Mutations in an antibody Fv directed at a bacterial UDP-N-acetylglucosamine kinase

Target sequence, UDP-N-acetylglucosamine kinase (possibly a single domain): MILLVSGATHTGKTVLAQKLIKQTSYSCLSIDLLKMGLIRSGTTELSVSDDGALRPFLWKIVKEIIKTAIENRQNLIVEGIYIPFDWQNDFSEDMLGQIKSYFIVMSKDYIENHFEDIKKFA

Starting Fv sequence: VH: EVQLVQSGAEVKKPGASVKVSCKASGYISSEDIIHWVRQAPGQGLEWIGGIILGDGETIYRRKFQGRVTMTADTSTSTVYMELSSLRSEDTAVYYCARTGEDLKVYWGQGTLVTVSS VL: DVQVTQSPSSLSASVGDRVTITCRSSQSNNNQIVLGPPSWYLHKPGKAPQLLIYEASKRASGVPDRFSGSGSGTDFTLTISSLQPEDFATYYCMQRAETQLTFGQGTKVEIK

In silico complex, binder last:
Amino acid sequence: MILLVSGATHTGKTVLAQKLIKQTSYSCLSIDLLKMGLIRSGTTELSVSDDGALRPFLWKIVKEIIKTAIENRQNLIVEGIYIPFDWQNDFSEDMLGQIKSYFIVMSKDYIENHFEDIKKFA
Amino acid sequence: EVQLVQSGAEVKKPGASVKVSCKASGYISSEDIIHWVRQAPGQGLEWIGGIILGDGETIYRRKFQGRVTMTADTSTSTVYMELSSLRSEDTAVYYCARTGEDLKVYWGQGTLVTVSS
Amino acid sequence: DVQVTQSPSSLSASVGDRVTITCRSSQSNNNQIVLGPPSWYLHKPGKAPQLLIYEASKRASGVPDRFSGSGSGTDFTLTISSLQPEDFATYYCMQRAETQLTFGQGTKVEIK
């Protein structure tokens, strides 16, 4: 089972991902950590300010990590902002059945105060 | 604070195209999305599509797929919506709206597009 | 797709009345669960939509304190504690999703 956690910058997506880790005991991939690893290692010449080019570059890697996790029957939380609008097009219907996506449009403080309601959708 | 300023009113004939601009000012992130929403006379608000400012990724409501094109000029923080093959039912006020990191939605002033023979 | 349903579709009220508008928002959109409370907008003909309430209960800058929002989960309420002449307008509940903005059908508030 893959849990995709996305949302705008400054939303509570990282806070939600941390709460989901506690609830599910799933491993978590932070797309920001992957990005910084690739930039700092020199694997890409892109910089932190190249968000337009970073999105397709990072998604190219992240979608294959997701497919691999599904094929290996691994559970994974994937958290970040570099998930394209049409991300579903990169997966078969069988794989889509293994992915649950959450788009976060709420503050950290809203999540802290309403997590019991949010859990009903998890 | 974010401000959105749209181009002026347009009068078009059926079958023509219209291109409406939306210039954003204030703090704008490359992850911000500019949406286009319209309201025809006597109707509610209808979402048309959106574009990410930073990379130009677009998504359109299926109803408009094939007739709408959205583009962004990041150097001027301006987005454009072009609607082709205009019909009389496309007469509406067209709004741009910004969604971003502060969880608020900011709106342009609206652009009246009139399609008449 | 995300669905947003408002009630009532219209109402008549006098200046000074307490007005309550309700919104029910679905939290699912095309294999994506949208997690977030709706916003409330005031819309007058010839004007841009005006943000009143965001994140269910937070009043936008410059919005009078007679406007308040409440609710959680899927059920949300906008309250005008004492209706003023300038409050006769159409009110929209709006759910933000990653790829779209979804509006309720609107509630027209008319003077008696």
């Amino acid at each position: 089972m893959i849990l995709l956690v996305s949302g705008a910058t400054h939303t509570g997506k990282t806070v939600l991902a941390q709460k989901l880790i506690k609830q599910t005991s799933y491993s978590c991939l932070s797309i920001d950590l992957l990005k910084m690893g690739l930039i700092r290692s020199g694997t890409t010449e892109l910089s932190v300010s190249d968000d337009g080019a970073l999105r397709p570059f990072l998604w190219k890697i992240v979608k294959e990590i997701i497919k691999t996790a599904i094929e290996n029957r691994q559970n994974l939380i994937v958290e970040g902002i570099y998930i394209p609008f049409d991300w579903q097009n990169d997966f078969s219907e069988d794989m889509l059945g293994q992915i649950k996506s959450y788009f976060i449009v709420m503050s950290k403080d809203y999540i802290e105060n309403h997590f019991e309601d949010i859990k009903k959708f998890a | 604070e974010v401000q959105l300023v749209q181009s002026g009113a347009e009068v078009k004939k059926p079958g023509a195209s219209v291109k409406v601009s939306c210039k954003a000012s204030g703090y704008i992130s490359s992850e911000d999305i500019i949406h286009w929403v319209r309201q025809a006379p006597g109707q509610g608000l209808e979402w048309i599509g959106g574009i990410i400012l930073g990379d130009g990724e677009t998504i359109y409501r299926r109803k408009f797929q094939g007739r709408v094109t959205m583009t962004a000029d990041t150097s001027t923080s301006t987005v454009y919506m072009e609607l082709s093959s205009l019909r009389s039912e496309d007469t509406a006020v067209y709004y741009c709206a910004r969604t971003g990191e502060d969880l608020k939605v900011y709106w342009g002033q609206g652009t009246l597009v009139t399609v008449s023979s | 797709d995300v669905q947003v349903t408002q009630s009532p579709s219209s109402l008549s009220a006098s200046v000074g009345d307490r007005v309550t508008i309700t919104c029910r928002s679905s939290q699912s959109n095309n294999n994506q669960i949208v997690l977030g409370p709706p916003s409330w907008y005031l819309h007058k003909p010839g004007k841009a939509p005006q943000l009143l309430i965001y994140e269910a209960s937070k009043r936008a800058s410059g919005v009078p304190d007679r406007f308040s929002g409440s609710g959680s989960g899927t059920d949300f309420t906008l309250t005008i504690s004492s209706l003023q002449p300038e409050d006769f307008a159409t009110y929209y509940c709006m759910q933000r999703a990653e790829t779209q903005l979804t509006f309720g059908q609107g509630t027209k508030v008319e003077i008696k």

The site comprised a target strand around K100 to V105, the adjoining M106 and S107, a loop bearing F85, and nearby residues including H10, R55 and F121. VL CDR-L1 paired with the strand through backbone hydrogen bonds, while side chains from both antibody chains surrounded F85. Binder residues are prefixed VH or VL, and unprefixed residues belong to the target. Numbering is sequential along each chain and follows no antibody scheme.

The structures and binding changes reported for each variant were computed, not measured. Each step modified the parent sequence, meaning the best design up to that point.

The first step was VL L35D in CDR-L1. The leucine lay against Y102, I104 and F121, and its backbone paired with F103 and V105. Predicted affinity for the target worsened sharply. The variant could not be placed reliably on the target, probably because burying a carboxylate among nonpolar side chains is costly.

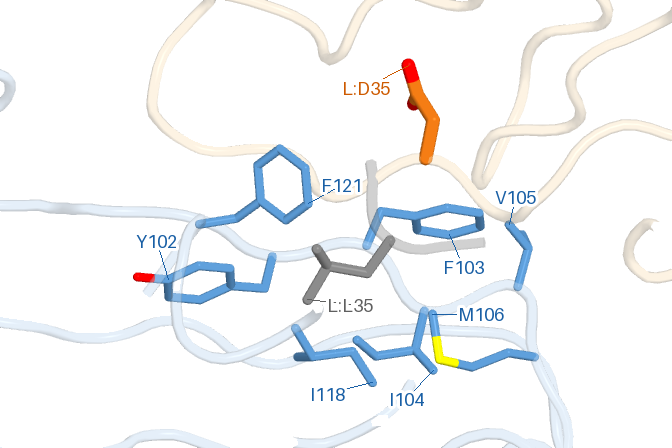
VL L35D laid onto the parent's pose near Y102, I104 and F121, with the old side chain gray, the new one orange and target residues blue. In every panel, a dashed line is a polar contact in that particular model; the discussion ignores those that don't recur across predictions.

VL L35T replaced the same leucine with a small, neutral, β-branched residue. Against the parent sequence, this variant roughly tied on predicted affinity and was not retained. Threonine kept the backbone pairing, added a hydrogen bond to the F103 backbone and contacted I104 and M106, while VL I33 reached A122. The position thus appeared to accept some polarity when the strand pairing survived.

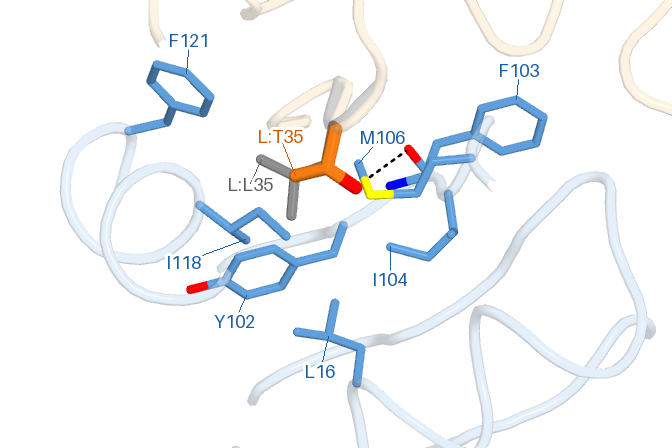
VL L35T beside target residues F103, I104 and M106.

VL G36Y altered the next CDR-L1 residue, a glycine that only grazed V105 and M106. The modelled interface bound far worse. No dependable binding geometry emerged, suggesting that an aromatic ring did not fit so close to the paired strand.

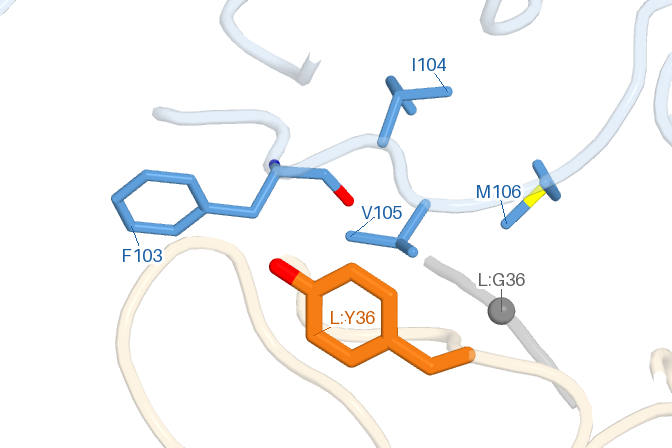
VL G36Y with target residues F103 to M106.

VH G50F changed a CDR-H2 glycine that had no consistent contact with the target. Once it was introduced, the predicted interaction weakened greatly, and the orientation of the Fv became uncertain. Lost contacts could not explain this, but the ring may have displaced neighbouring binder residues around F85.

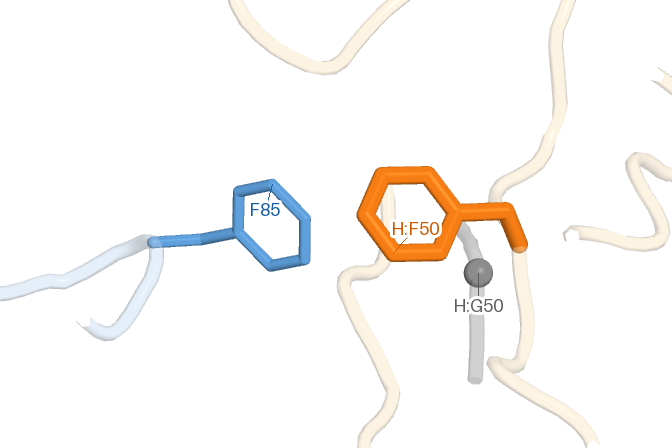
VH G50F near target residue F85.

The next step, VL I33K, replaced a CDR-L1 isoleucine that rested on K100, Y102 and F121 and formed backbone hydrogen bonds with S101 and F103. Predicted affinity was about maintained, and the parent sequence stayed. The Fv shifted, leaving the lysine only brushing F121. VH E31 exchanged its R55 salt bridge for a hydrogen bond to T9, VL V34 met Y102, and VH L103 and VL Q32 left V105 and S101, respectively. The tie may therefore reflect compensation across the interface.

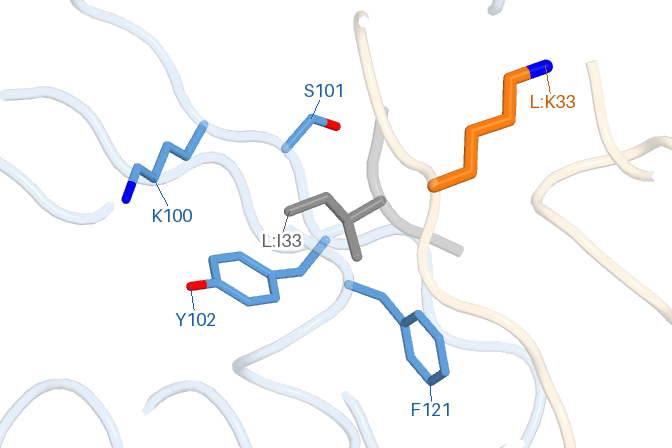
VL I33K among target residues K100, S101, Y102 and F121.

VL E55V removed a CDR-L2 glutamate that contacted M106 and S107 and hydrogen-bonded to both the backbone and side chain of S107. The variant lost heavily to the parent sequence on computed affinity and had no well-defined placement. Valine's side chain cannot accept hydrogen bonds, so loss of the S107 anchor was the likely cause.

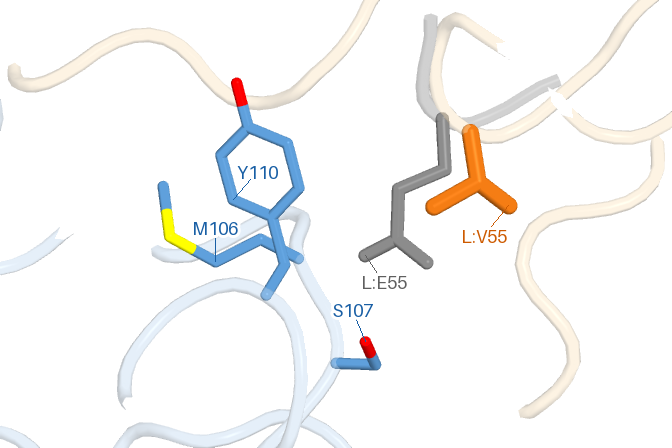
VL E55V laid onto the parent's pose beside M106, S107 and Y110.

VL E55A put a smaller residue in place of the same S107-bound glutamate. This interface was also predicted to bind far worse, again without a reliable geometry. Since alanine is unlikely to clash, the two mutations together pointed to the missing carboxylate more than to valine's shape.

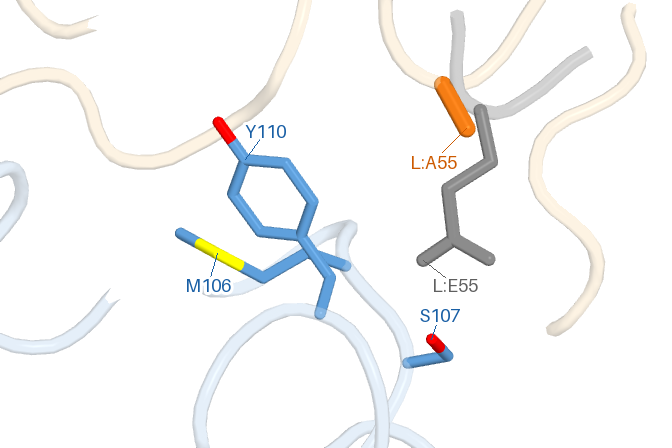
VL E55A beside target residues M106, S107 and Y110.

VH G100N added a side chain to a CDR-H3 glycine in marginal contact with A8. With asparagine present, the modelled interaction weakened, and the complex could not be predicted with confidence. So slight a contact explained little, although the loop may have needed glycine's small size or backbone freedom.

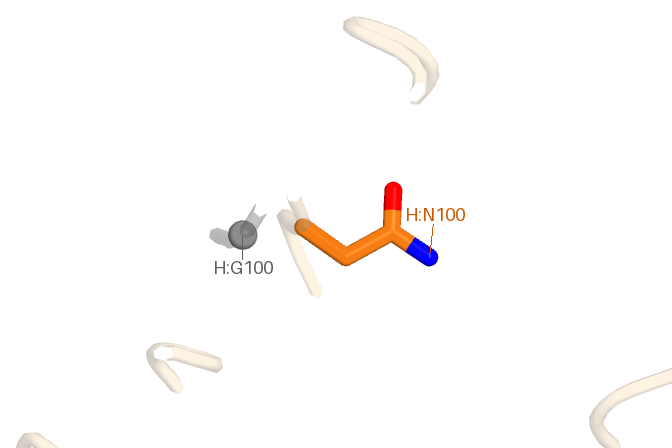
VH G100N, with no target residue near enough to be drawn.

VL E98P changed a CDR-L3 glutamate that lay against F85 and F103. Predicted affinity improved greatly, and the variant became the parent sequence. Proline contacted F103, while VH S30 gained contact with D51, VH I52 met R55, and VH E101 formed a backbone hydrogen bond with H10. Removing a charge from an aromatic surface and stiffening the loop may both have helped the Fv settle more closely.

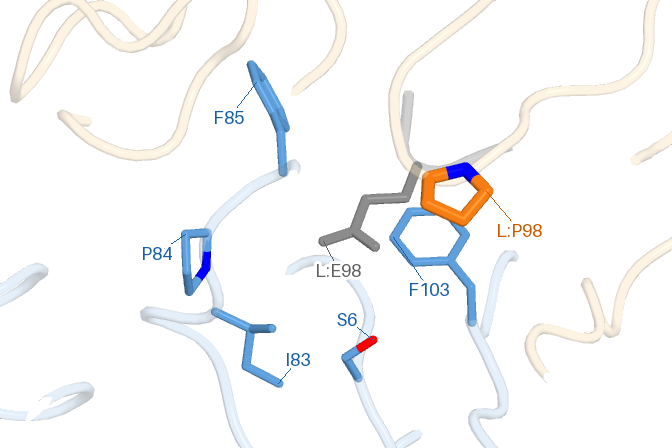
VL E98P near target residues P84, F85 and F103.

VH I52R replaced the CDR-H2 isoleucine that now touched R55 and F85. Against the parent sequence, it won on predicted affinity and was carried forward. Arginine kept both contacts despite bringing its positive charge near R55. Elsewhere, VH L103 reached T9 and VL Q27 reached F121, while VH E101 lost its T9 contact and its backbone bond to H10. These changes gave no clear explanation, though the nearby acidic VH D55 and VH E57 may have offset the repulsion.

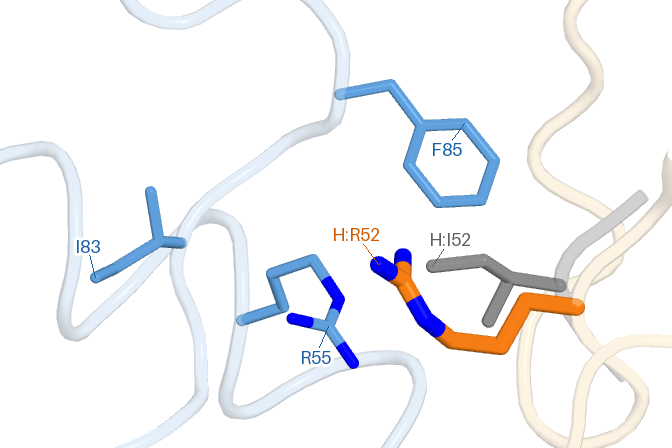
VH I52R with target residues R55, I83 and F85.

VL T99L enlarged a CDR-L3 threonine that sat against F85. The resulting interface was predicted to bind worse. Leucine still touched F85, so the contacts did not account for the decline. Threonine's compact shape or hydroxyl may have suited the loop better.

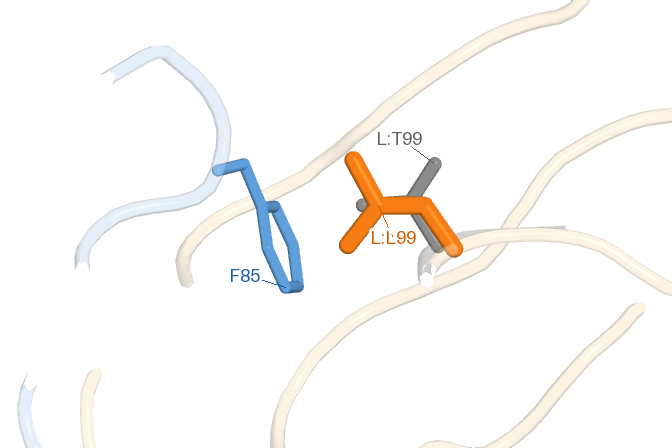
VL T99L next to target residue F85.

VL G36K returned to the glycine that skimmed V105 and M106. Once lysine was introduced, the computed interaction weakened markedly. This happened even though the lysine contacted V105 and VL P37 gained contact with M106. As with tyrosine, bulk was a plausible cause, here perhaps compounded by a charge beside nonpolar residues.

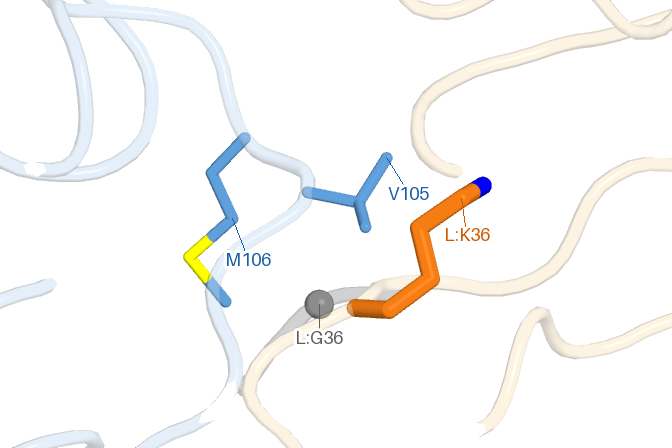
VL G36K beside target residues V105 and M106.

VH R52Y and VH D55Q were made together in CDR-H2. The arginine had touched R55 and F85, and the aspartate had contacted G52 and formed a salt bridge with R55. Predicted affinity worsened substantially. Tyrosine kept both contacts and hydrogen-bonded to R55, but glutamine scarcely reached G52, and VH E57 lost its P84 contact and its bond to the F85 backbone. Loss of the salt bridge was a reasonable explanation, although neither mutation was tested alone.

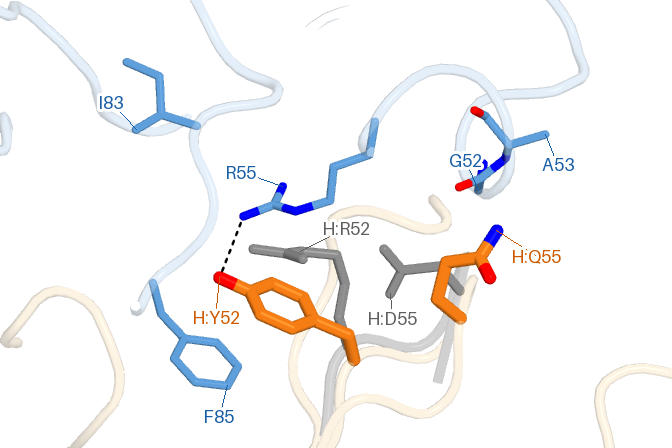
VH R52Y and VH D55Q with target residues G52, R55 and F85.

Another step combined VH T99S, at a CDR-H3 position without persistent target contact, and VL G36S, at the glycine bordering V105 and M106. The pair beat the parent sequence on predicted affinity, and both mutations were kept. VH S99 still made no steady contact, whereas VL S36 rested on V105, VL P37 met M106, and framework residue VL S72 hydrogen-bonded to D117. VL N31 lost its bond to the L96 backbone, and packing was lost between VL L35 and Y102 and between VL E55 and S107. Serine may have fitted where larger residues could not. However, lysine had made the same V105 contact, and the gain could not be assigned to either mutation.

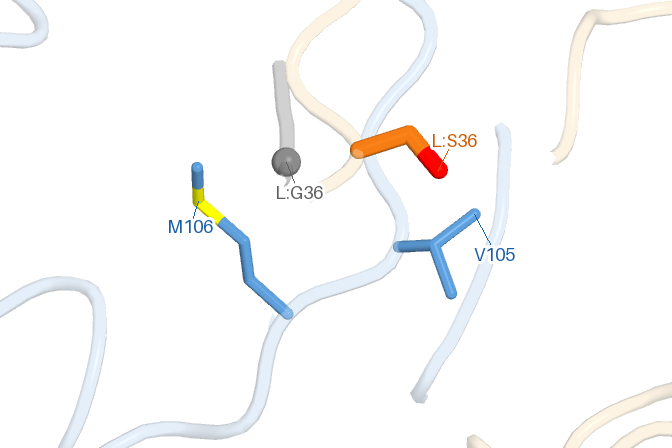
VL G36S beside target residues V105 and M106.

VH E57D shortened a CDR-H2 glutamate that contacted P84 and F85, hydrogen-bonded to the F85 backbone and lay near the like-charged D86. The modelled interface bound about as well as before, and the mutation was not adopted. Aspartate kept both F85 interactions but not the P84 contact, and VH R52 lost a hydrogen bond to the I83 backbone. Either acid apparently sufficed to hold the F85 backbone.

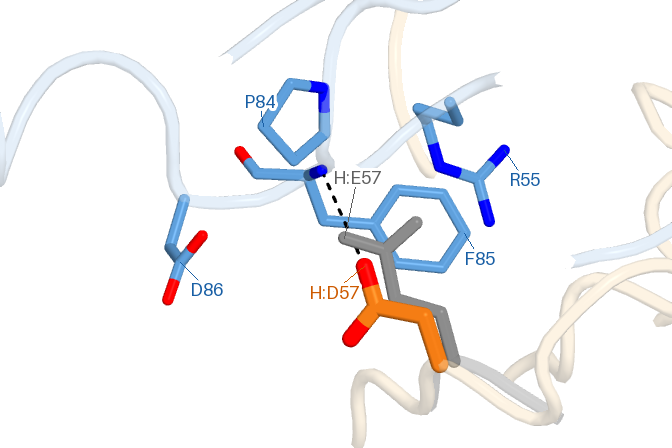
VH E57D near target residues P84, F85 and D86.

The best design in the series carried VH I52R, VH T99S, VL G36S and VL E98P. It ranked far above the starting Fv in predicted binding, and its interface was modelled with confidence.

Its sequence was: VH: EVQLVQSGAEVKKPGASVKVSCKASGYISSEDIIHWVRQAPGQGLEWIGGIRLGDGETIYRRKFQGRVTMTADTSTSTVYMELSSLRSEDTAVYYCARSGEDLKVYWGQGTLVTVSS VL: DVQVTQSPSSLSASVGDRVTITCRSSQSNNNQIVLSPPSWYLHKPGKAPQLLIYEASKRASGVPDRFSGSGSGTDFTLTISSLQPEDFATYYCMQRAPTQLTFGQGTKVEIK

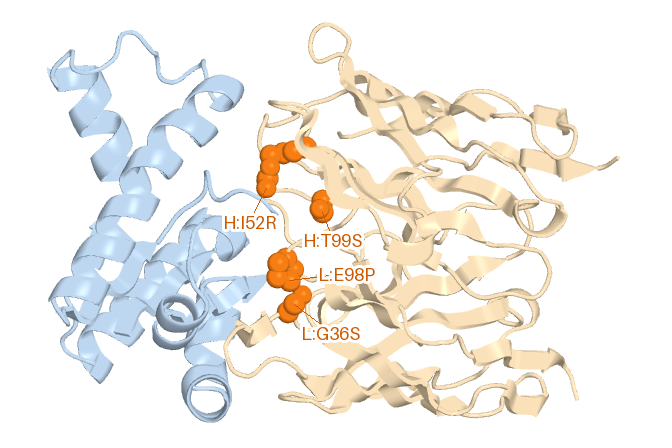
The whole final complex, with the target pale blue, the binder pale orange and side chains that differ from the start shown as orange spheres.

Overall, the predictions favored a binder that paired its backbone with the target strand through VL 33 and VL 35 and anchored S107 with the carboxylate of VL E55. VL 35 accepted leucine or threonine, and VL 33 tolerated lysine with a shift in pose. VL 36 suited a small residue, either glycine or the serine tested alongside VH T99S. Around F85 and F103, the preferred arrangement had proline at VL 98, threonine at VL 99 and either acid at VH 57, with the unvaried VH I33 and VH I59 supplying nonpolar contact. Near R55, it combined arginine at VH 52 with the salt-bridging VH D55.

The predictions disfavored acidic side chains against the nonpolar surfaces at VL 35 and VL 98, small nonpolar residues at VL 55, leucine at VL 99, and the joint change to VH Y52 and VH Q55. They also disfavored tyrosine or lysine at VL 36, phenylalanine at VH 50 and asparagine at VH 100, suggesting that a glycine with little target contact did not necessarily mark room for a larger side chain.